The binder covers a mostly helical face of a transcriptional regulator of the MarR family from Halomonadaceae; the sequence shown may be just one domain of it. MarR proteins are typically DNA-binding regulators. The face combines three kinds of surface: a helix studded with arginines that also offers a nonpolar patch, a second helix with leucine, methionine and glutamate side chains, and loops that run alongside them.

Target sequence: MPRQFVTPPEEPEGHTFSDDESPRVAYLVGRLDRALRKHIGDAVRPLGLTMQQYTALSVLAKRSPLSNAQLADKSLVSPQAANEMVKLMEQKGLVERCPDPNHGRIIQIRMTDEGQRVLGECDKEVMALEHCMMESMTSQQRVTFQRHIKEALKALGAGLVETD

The binder is a 74-residue minibinder: two helices joined by a short loop.

Starting design: SELERLQRIWDRVEERYNRNYEEMWDRLDAIAERLEAQGYSEGQVLYYLSPVYLAMLPEFLRKSAKDAEEILAE

Backbone model:
């Protein structure tokens, strides 16, 4: 008889999935996120970026220019954190602030040539990490994996704007 | 210099966030280890820990946001 834990069933073998029980994924997503944060952070730090700065530059490479609020939303950071991050990146020469020509009071953020160069170096390292992570998958399985993640993000209101 | 000052402040924010994040995961890892020691399968551990993780995540985020505000206000 297994030792009991406060919440789980009395014995380990007594807990089985039913036909209508969905696989639980939240903990696994959390563990994958933890692992990715560590490895990406370690990969980009020697190149002069934090994980959050790398994410922000990646967003700007796909959608530029952006306001601070748009950048915060797409980078999954608070507006206050985004503002401080943009100030630091601007002082490093990676981004610049410019007025929106159509909305004179709105400040837009865009990546500089130096920002693009640094991002390219980081992307090389991150792509190598992603290749390692998916090494056991076929090309079709990798496409399917990405699609399911995008669908889940969209269902939670966290989807990316797609371009074909 | 001003760049060096901003970098040190931001480094402190990131370090505090990472510390809080790892503390949450240390607690989750400890729970997972106890369940495994009691003989629970991987599927049973995932079943139990998914809602536990979801309950702990808002606490981590709130604490990290508060810590960041305090550091940036200095």
């Amino acid at each position: 008889m297994p030792r009991q834990f406060v919440t789980p069933p009395e014995e380990p073998e007594g807990h089985t999935f039913s036909d209508d029980e969905s696989p639980r994924v939240a903990y696994l997503v959390g563990r994958l996120d933890r692992a990715l944060r560590k490895h990406i952070g370690d990969a980009v730090r020697p190149l002069g970026l934090t994980m959050q700065q790398y994410t922000a530059l990646s967003v700007l490479a796909k959608r530029s220019p952006l306001s601070n609020a748009q950048l915060a939303d797409k980078s999954l950071v608070s507006p206050q954190a985004a503002n401080e991050m943009v100030k630091l990146m601007e002082q490093k020469g990676l981004v610049e602030r410019c007025p929106d020509p159509n909305h004179g009071r709105i400040i837009q953020i865009r990546m500089t040539d130096e920002g693009q160069r640094v991002l390219g170096e980081c992307d090389k390292e991150v792509m190598a990490l992603e290749h390692c992570m998916m090494e056991s998958m076929t090309s079709q399985q990798r496409v399917t994996f990405q699609r399911h993640i995008k669908e889940a993000l969209k269902a939670l209101g966290a989807g990316l704007v797609e371009t074909d | 210099s001003e760049l060096e000052r901003l970098q040190r402040i931001w480094d402190r924010v990131e370090e505090r966030y990472n510390r809080n994040y790892e503390e949450m995961w240390d607690r989750l890892d400890a729970i997972a280890e106890r369940l495994e020691a009691q003989g629970y399968s991987e599927g049973q551990v995932l079943y139990y820990l998914s809602p536990v993780y979801l309950a702990m995540l808002p606490e981590f985020l709130r604490k990290s946001a508060k810590d960041a505000e305090e550091i940036l206000a200095e």

In the starting model, helix 1 of the binder supplied most of the charge. Its Glu22 and Asp29 formed salt bridges with the target's Arg34, and Asp29 also reached target Arg31. Binder Tyr21 hydrogen-bonded to target Asp33, and binder Trp25 lay over target Tyr27, Gly30, Arg31 and Arg34. Further up the same helix, binder Trp10 packed against target Ala81, Glu84, Met85 and Leu88. Helix 2 added a largely nonpolar strip, with binder Leu46, Leu49, Tyr53 and Leu54 gathered around target Ala26, Tyr27 and Leu28.

All the structures and effects described here were computed by a structure prediction model, not measured, and real binding may differ.

## Variant 1: positions 6 and 22

With phenylalanine in place of Leu6 and tryptophan in place of Glu22 on the binder, predicted binding was down against the current lead, which remained the starting design. Leu6 had made only light contact with target Leu88 and Gln91, while Glu22 had held a salt bridge with target Arg34. The variant could not be placed reliably, so its new contacts cannot be read. A likely reason is charge: tryptophan has none to offer Arg34. The two mutations were not separated.

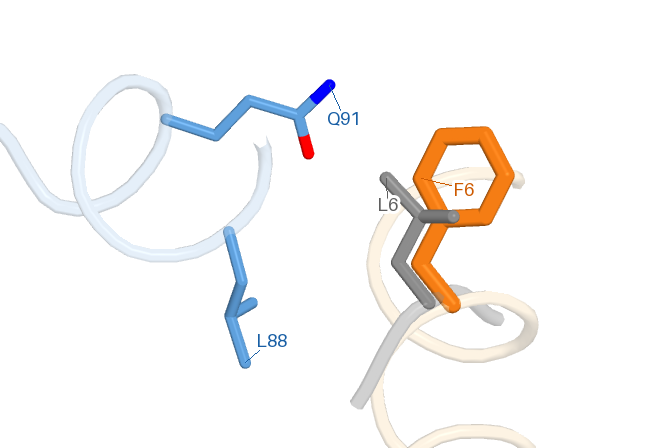
Phenylalanine in place of Leu6, laid onto the earlier design's pose, near target Leu88 and Gln91; the old side chain is gray, the new one orange and the target's residues blue. These views use one predicted model apiece and draw its polar contacts as dashes; the text follows the consensus of the predictions, so the two can differ.

## Variant 2: positions 7 and 48

Glutamate in place of Gln7 together with glutamate in place of Tyr48 was predicted to be about neutral for affinity, and the current lead stayed the same. On helix 1, Gln7 had lightly touched target Leu88 and Lys92; Glu7 rested more firmly on Leu88. On helix 2, Tyr48 had packed against target Pro8, and Glu48 kept no lasting contact. The small gain and the small loss may have offset each other, though the pair cannot show this.

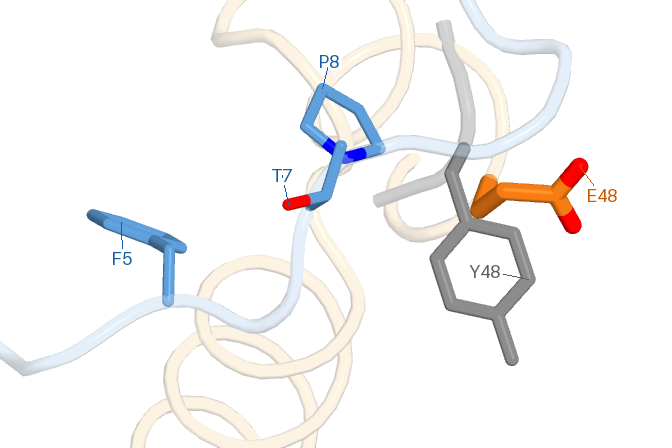
Glutamate in place of Tyr48, near target Phe5, Thr7 and Pro8.

## Variant 3: positions 14, 17 and 38

Model output for tyrosine in place of Glu14, leucine in place of Tyr17 and leucine in place of Gln38 showed impaired binding to the target, so the lead was kept. All three residues sit on helix 1. Glu14 had packed on target Thr50, Tyr17 had brushed target Arg37, and Gln38 had no steady partner. The model lost confidence in how the variant docks, leaving no new contacts to interpret. One possible factor is that Tyr14 gives up a negative charge on a face rich in arginine, but three mutations changed at once.

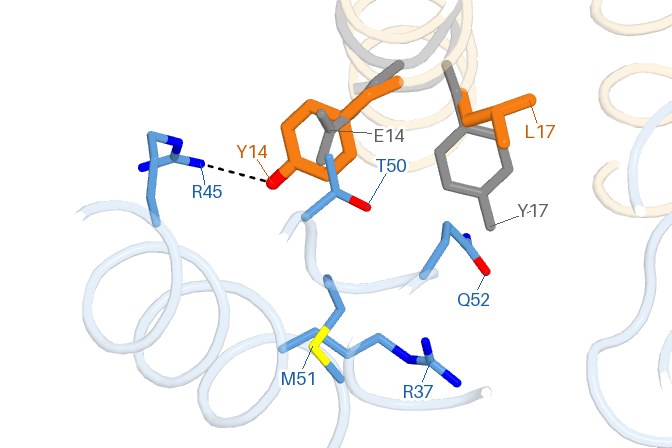
Tyrosine in place of Glu14 and leucine in place of Tyr17, near target Arg37, Arg45, Thr50, Met51 and Gln52.

## Variant 4: position 25

After the mutation to tyrosine in place of Trp25, binding was predicted to be worse than that of the current lead, which was retained. Trp25, on helix 1, had packed across target Tyr27, Gly30, Arg31 and Arg34. With tyrosine there, no reliable docked arrangement emerged. This was a single mutation, so the loss belongs to position 25. Size is the probable reason: tyrosine is aromatic too, but smaller, and would cover less of that broad patch.

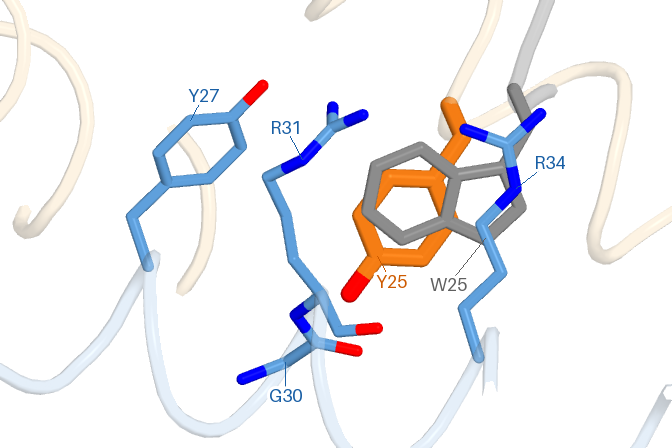
Tyrosine in place of Trp25, near target Tyr27, Gly30, Arg31 and Arg34.

## Variant 5: positions 26, 28 and 49

With serine in place of Asp26, lysine in place of Leu28 and valine in place of Leu49 on the binder, predicted binding was down against the current lead, and none of the three was carried forward. Asp26 had grazed target Arg34, Leu28 had grazed target Tyr27, and Leu49, on helix 2, had packed on Tyr27. The variant's pose was too uncertain to show replacements for these contacts. Charge may have contributed, since Ser26 removes a negative charge and Lys28 adds a positive one close to the target's arginines.

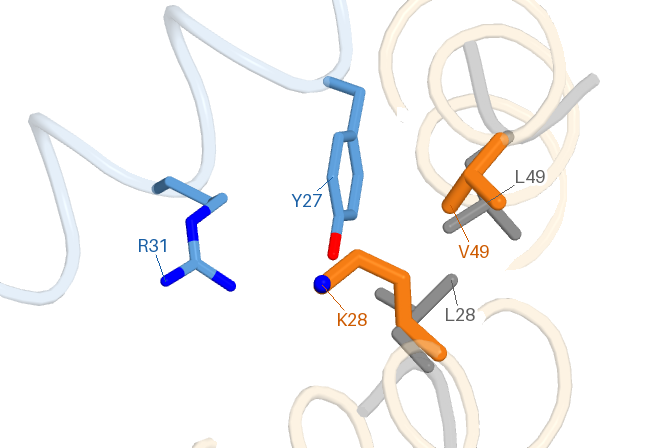
Valine in place of Leu49 and lysine in place of Leu28, laid onto the earlier design's pose, near target Tyr27 and Arg31.

## Variant 6: position 38

Leucine in place of Gln38 was predicted to be about neutral for affinity, and the lead did not change. Gln38, at the end of helix 1, had no steady target contact, and Leu38 gained only a light touch on target Pro8 and Pro9. So slight a contact would be expected to matter little. The result also helps with variant 3: this mutation alone did no visible harm, so the loss there more likely involved position 14, position 17 or the combination.

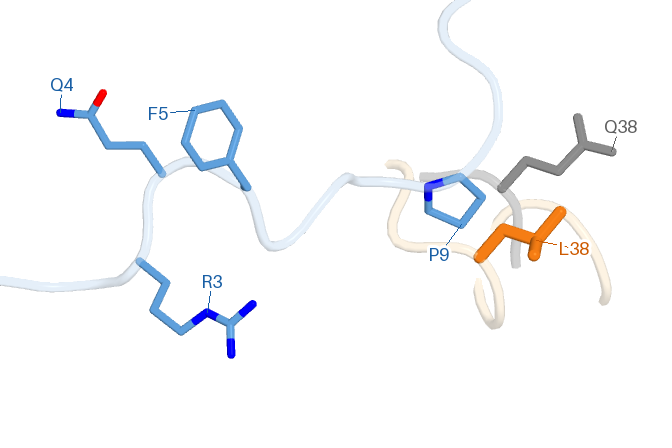
Leucine in place of Gln38, near target Arg3, Gln4, Phe5 and Pro9.

## Variant 7: positions 7, 10 and 50

Model output for tryptophan in place of Gln7, arginine in place of Trp10 and phenylalanine in place of Ser50 pointed to impaired binding, and the lead stood. Trp10 had packed on target Ala81, Glu84, Met85 and Leu88. Ser50, on helix 2, had packed on target Arg24 and hydrogen-bonded to the backbone of target Tyr27. No trustworthy pose came back. Arg10 would put a charged side chain against a partly nonpolar patch, a plausible cost, but the individual effects remain unknown.

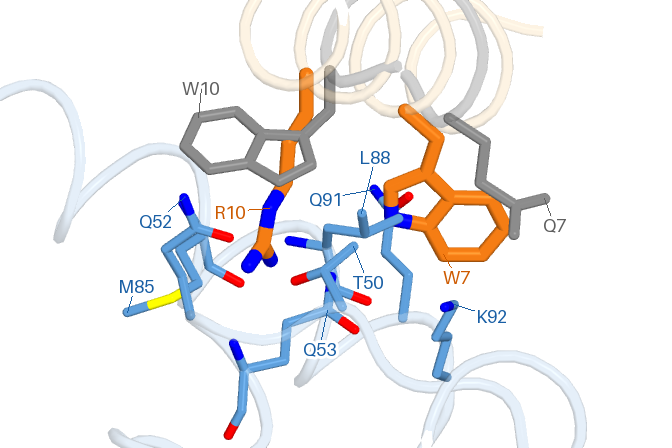
Arginine in place of Trp10 and tryptophan in place of Gln7, laid onto the earlier design's pose, near target Thr50, Gln52, Gln53, Met85, Leu88, Gln91 and Lys92.

## Variant 8: position 17

After the mutation to glutamine in place of Tyr17, binding was predicted to be about on par with that of the current lead, which was kept. Tyr17 had only skimmed target Arg37. Gln17 instead formed a hydrogen bond with target Gln52, a sensible match between two polar side chains. One modest contact seems to have been exchanged for another, which would fit a level result.

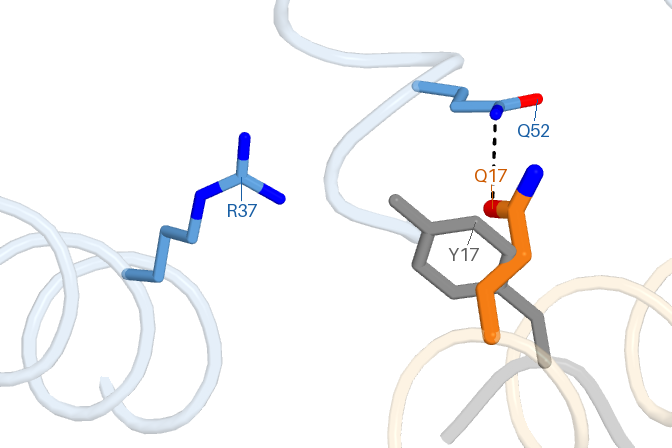
Glutamine in place of Tyr17, near target Arg37 and Gln52.

## Variant 9: positions 14, 22 and 46

With arginine in place of Glu14, methionine in place of Glu22 and arginine in place of Leu46 on the binder, predicted binding was down against the current lead, which again stayed put. Glu14 had packed on target Thr50, Glu22 had paired with target Arg34, and Leu46, on helix 2, had packed on target Tyr27 and Leu28. The model could not settle on a docked arrangement. The likeliest reason is charge: the variant removed two acids and added two arginines opposite an already basic surface. The share of each mutation is unresolved.

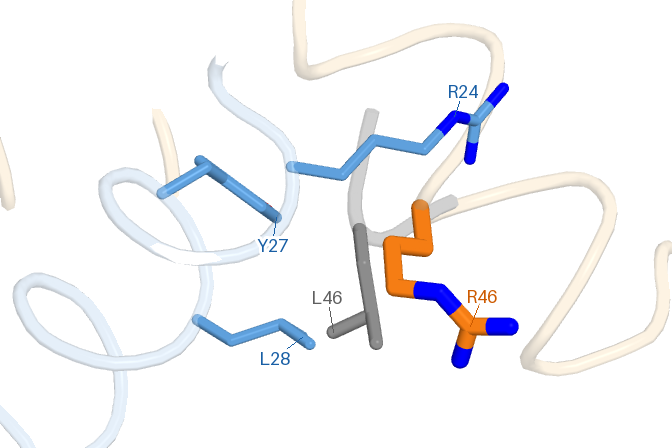
Arginine in place of Leu46, near target Arg24, Tyr27 and Leu28.

## Variant 10: positions 28 and 51

Lysine in place of Leu28 together with glutamine in place of Pro51 was predicted to reduce affinity for the target, and neither was adopted. Both original residues had made only passing contact, Leu28 with target Tyr27 and Pro51 with target Arg24. The docked pose became unreliable. Such slight contacts do not by themselves explain the loss. Lys28 had also been present in variant 5, another loss, but neither variant tested it alone.

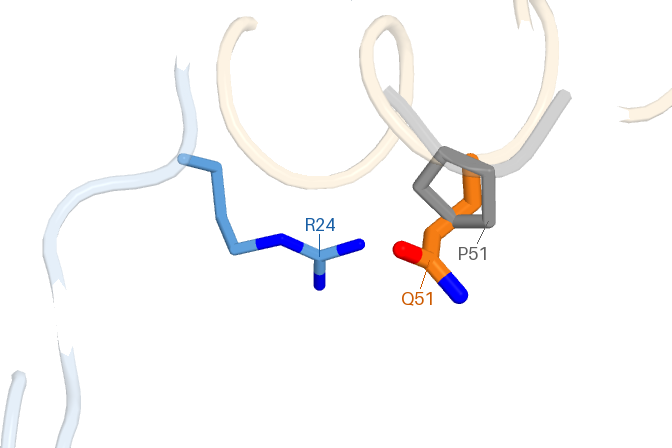
Glutamine in place of Pro51, laid onto the earlier design's pose, near target Arg24.

## Variant 11: positions 49 and 69

Model output for methionine in place of Leu49 and aspartate in place of Glu69 showed improved binding to the target, and this variant became the current lead. Both positions are on helix 2. Met49 still packed on target Tyr27, as Leu49 had, while Asp69 picked up a light touch on target Gln80 where Glu69 had no steady contact. Methionine is nonpolar like leucine, so it plausibly suits the same patch. The contacts changed little, however, and do not show which mutation helped.

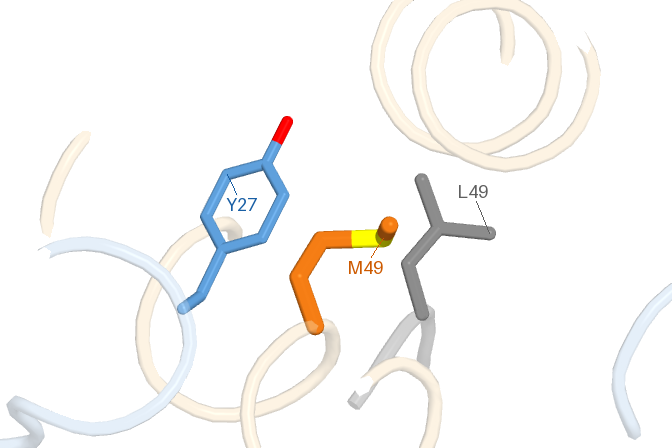
Methionine in place of Leu49, near target Tyr27.

## Variant 12: positions 31 and 55

After the mutations to valine in place of Ile31 and leucine in place of Ala55, binding was predicted to be about on par with that of the current lead, so variant 11 was kept. Neither Ile31 on helix 1 nor its valine replacement had a steady partner. On helix 2, Leu55 packed on target Phe5, which Ala55 had not reached. The new nonpolar contact brought no visible benefit, and the contacts do not say why.

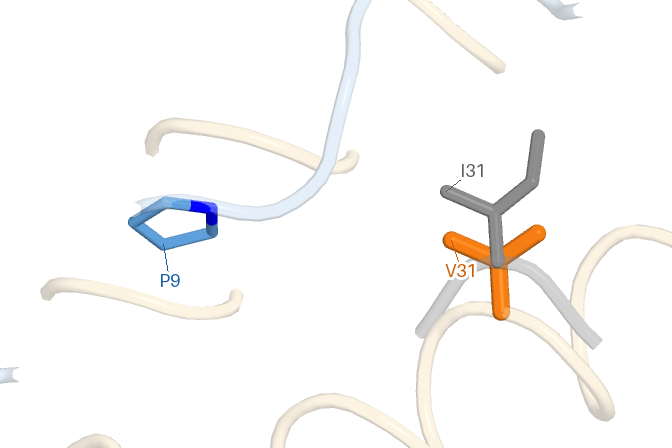
Valine in place of Ile31, near target Pro9.

## Variant 13: positions 10, 56 and 59

With leucine in place of Trp10, lysine in place of Met56 and alanine in place of Glu59 on the binder, predicted binding was roughly flat against the current lead, which did not change. In that lead, Trp10 packed on target Gln52, Ala81, Met85 and Leu88; Leu10 packed on Glu84 and Leu88. Lys56 lost Met56's packing on target Phe5, and position 59 was without steady contact before and after. The pose shifted, and binder Tyr47 gained packing on target Glu21. Leucine is smaller but still nonpolar, which may be why it was tolerated.

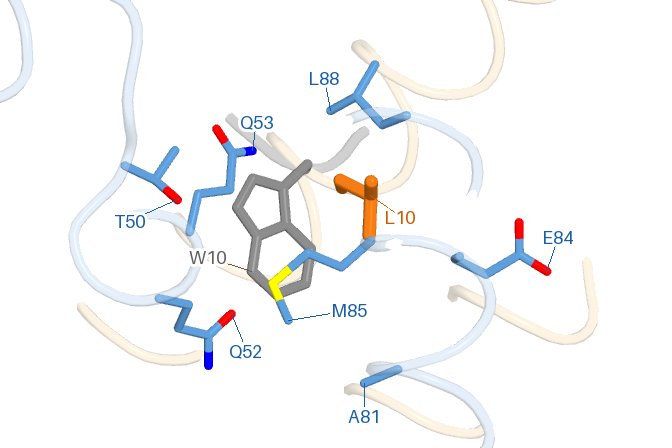
Leucine in place of Trp10, near target Thr50, Gln52, Gln53, Ala81, Glu84, Met85 and Leu88.

## Variant 14: positions 14 and 53

Arginine in place of Glu14 together with arginine in place of Tyr53 was predicted to reduce affinity for the target by a large margin, and the lead was retained. Glu14 had packed on target Thr50. Tyr53, on helix 2, had packed on target Ala26, Tyr27 and Gly30. The model gave no dependable pose. Two more positive charges facing an arginine-rich surface offer a reasonable explanation, although the pair leaves the blame undivided.

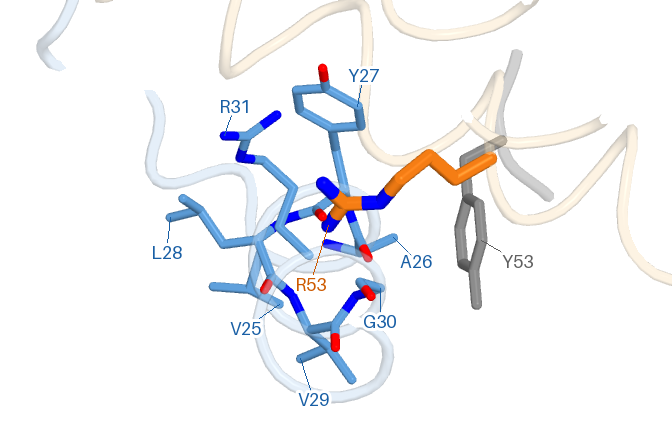
Arginine in place of Tyr53, laid onto the earlier design's pose, near target residues Val25 to Arg31.

## Variant 15: position 65

Model output for phenylalanine in place of Ala65 showed improved binding to the target, making this variant the current lead. Ala65, on helix 2, had no steady target contact. Phe65 packed on target Leu76, Val77 and Ser78, in a loop the binder had hardly used. As the only mutation, it can take the credit. The probable reason is size: a large nonpolar ring can reach and cover neighbors that alanine's small side chain cannot.

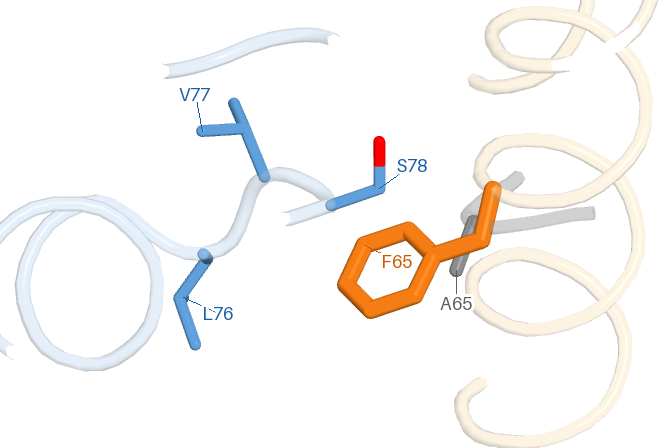
Phenylalanine in place of Ala65, near target Leu76, Val77 and Ser78.

## Variant 16: position 27

After the mutation to glutamate in place of Arg27, binding was predicted to be far worse than that of the current lead, so Arg27 stayed. Arg27 lies on helix 1 without any steady target contact, yet reversing its charge left the model unable to dock the binder with confidence. The contacts do not explain so large a loss. It does show that a residue with no visible partner can still matter to a prediction.

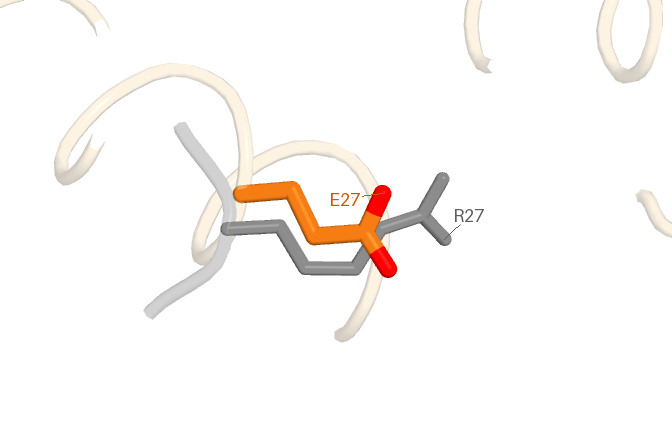
Glutamate in place of Arg27, with no target residue close enough to be drawn.

## Variant 17: positions 10, 17 and 40

With leucine in place of Trp10, phenylalanine in place of Tyr17 and lysine in place of Tyr40 on the binder, predicted binding was up against the current lead, and all three mutations were carried forward. Leu10 packed on target Glu84, Met85 and Leu88. Phe17 packed on target Arg37, giving up Tyr17's light touches on Gln52 and Leu76. In the loop, Tyr40 had only grazed target Phe5, while Lys40 formed a salt bridge with target Glu11, a natural pairing of opposite charges. Binder Glu14 also gained a hydrogen bond to the backbone of target Met51. The gain cannot be assigned to one mutation.

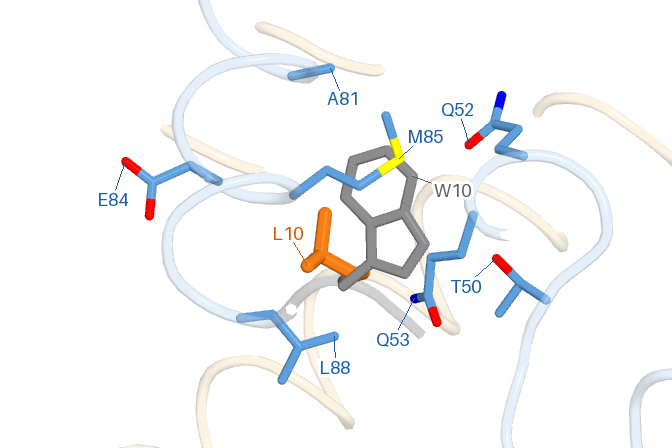
Leucine in place of Trp10, near target Thr50, Gln52, Gln53, Ala81, Glu84, Met85 and Leu88.

## Variant 18: position 50

Glycine in place of Ser50 was predicted to be about neutral for affinity, and variant 17 remained the lead. Ser50 had packed on target Arg24 and hydrogen-bonded to the backbone of target Tyr27. Gly50, which has no side chain to do either, only skimmed target Ala26 and Tyr27, and binder Tyr53 lost its packing on Ala26. Contacts were lost without a clear penalty, so the serine's hydrogen bond may count for less than it appears to.

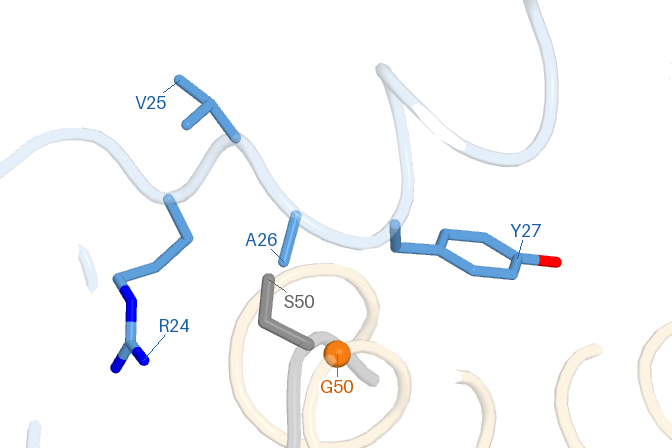
Glycine in place of Ser50, near target Arg24, Val25, Ala26 and Tyr27.

## Variant 19: positions 7 and 14

Model output for glutamate in place of Gln7 and aspartate in place of Glu14 showed improved binding to the target, and the variant became the current lead. Glu7 packed on target Leu88, just as Gln7 had. Asp14 kept its packing on target Thr50 and lost the hydrogen bond to the Met51 backbone, but formed a salt bridge with target Arg45. Binder Asp11 gained a salt bridge with Arg45 as well. Opposite charges meeting at Arg45 are the likely reason, though the two mutations were made together.

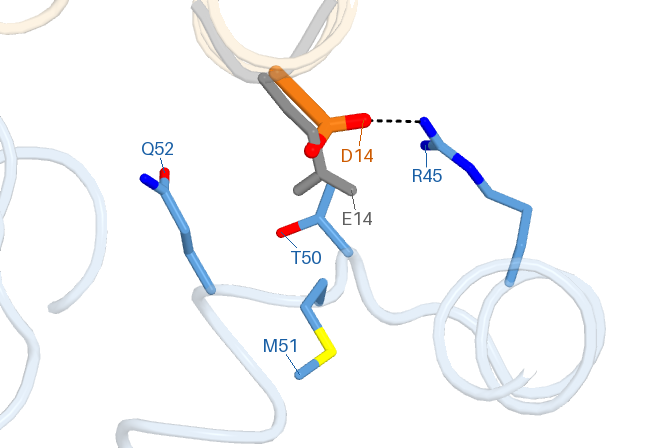
Aspartate in place of Glu14, near target Arg45, Thr50, Met51 and Gln52.

## The final design

Variant 19 was the best design overall, predicted to be far better than the starting design, with a confidently modelled interface.

Final design: SELERLERILDRVDERFNRNYEEMWDRLDAIAERLEAQGKSEGQVLYYMSPVYLAMLPEFLRKSFKDADEILAE

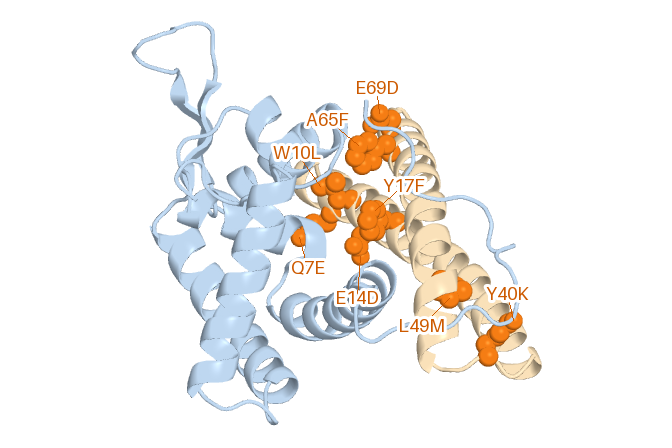
The whole final complex, with the target in pale blue, the binder in pale orange and the side chains that differ from the start as orange spheres.

## What this target wants from a binder

The predictions favor a binder whose helix 1 presents acids to the target's arginines. In the final model, Glu22 and Asp29 paired with Arg34, while Asp11 and Asp14 paired with Arg45. Every variant that replaced the acid at position 14 or 22 with an uncharged or basic residue was predicted to bind worse, though always alongside other mutations. Trp25 had the clearest support of any aromatic residue, because tyrosine alone in its place was a loss.

Helix 2 should stay largely nonpolar where it meets target Ala26, Tyr27 and Leu28. Leucine at 46, methionine at 49 and tyrosine at 53 fit that patch in the final model, and arginine at 46 or 53 appeared only in losing combinations. Farther along, a large nonpolar side chain at 65 was favored on its own merits, as it covered target Leu76 and Val77. Position 10 accepted leucine as well as tryptophan, while arginine there featured in a loss.

Other positions gave more room. Leucine at 38, glutamine at 17 and glycine at 50 each left the prediction about level. Lysine at 40 came in with a gain, but its salt bridge with target Glu11 was absent from the final model's contacts, so its value is uncertain.

The predictions advise against adding positive charge opposite the arginine-rich helix, shrinking Trp25, or reversing the charge of Arg27, even though the contacts give no reason for that last effect.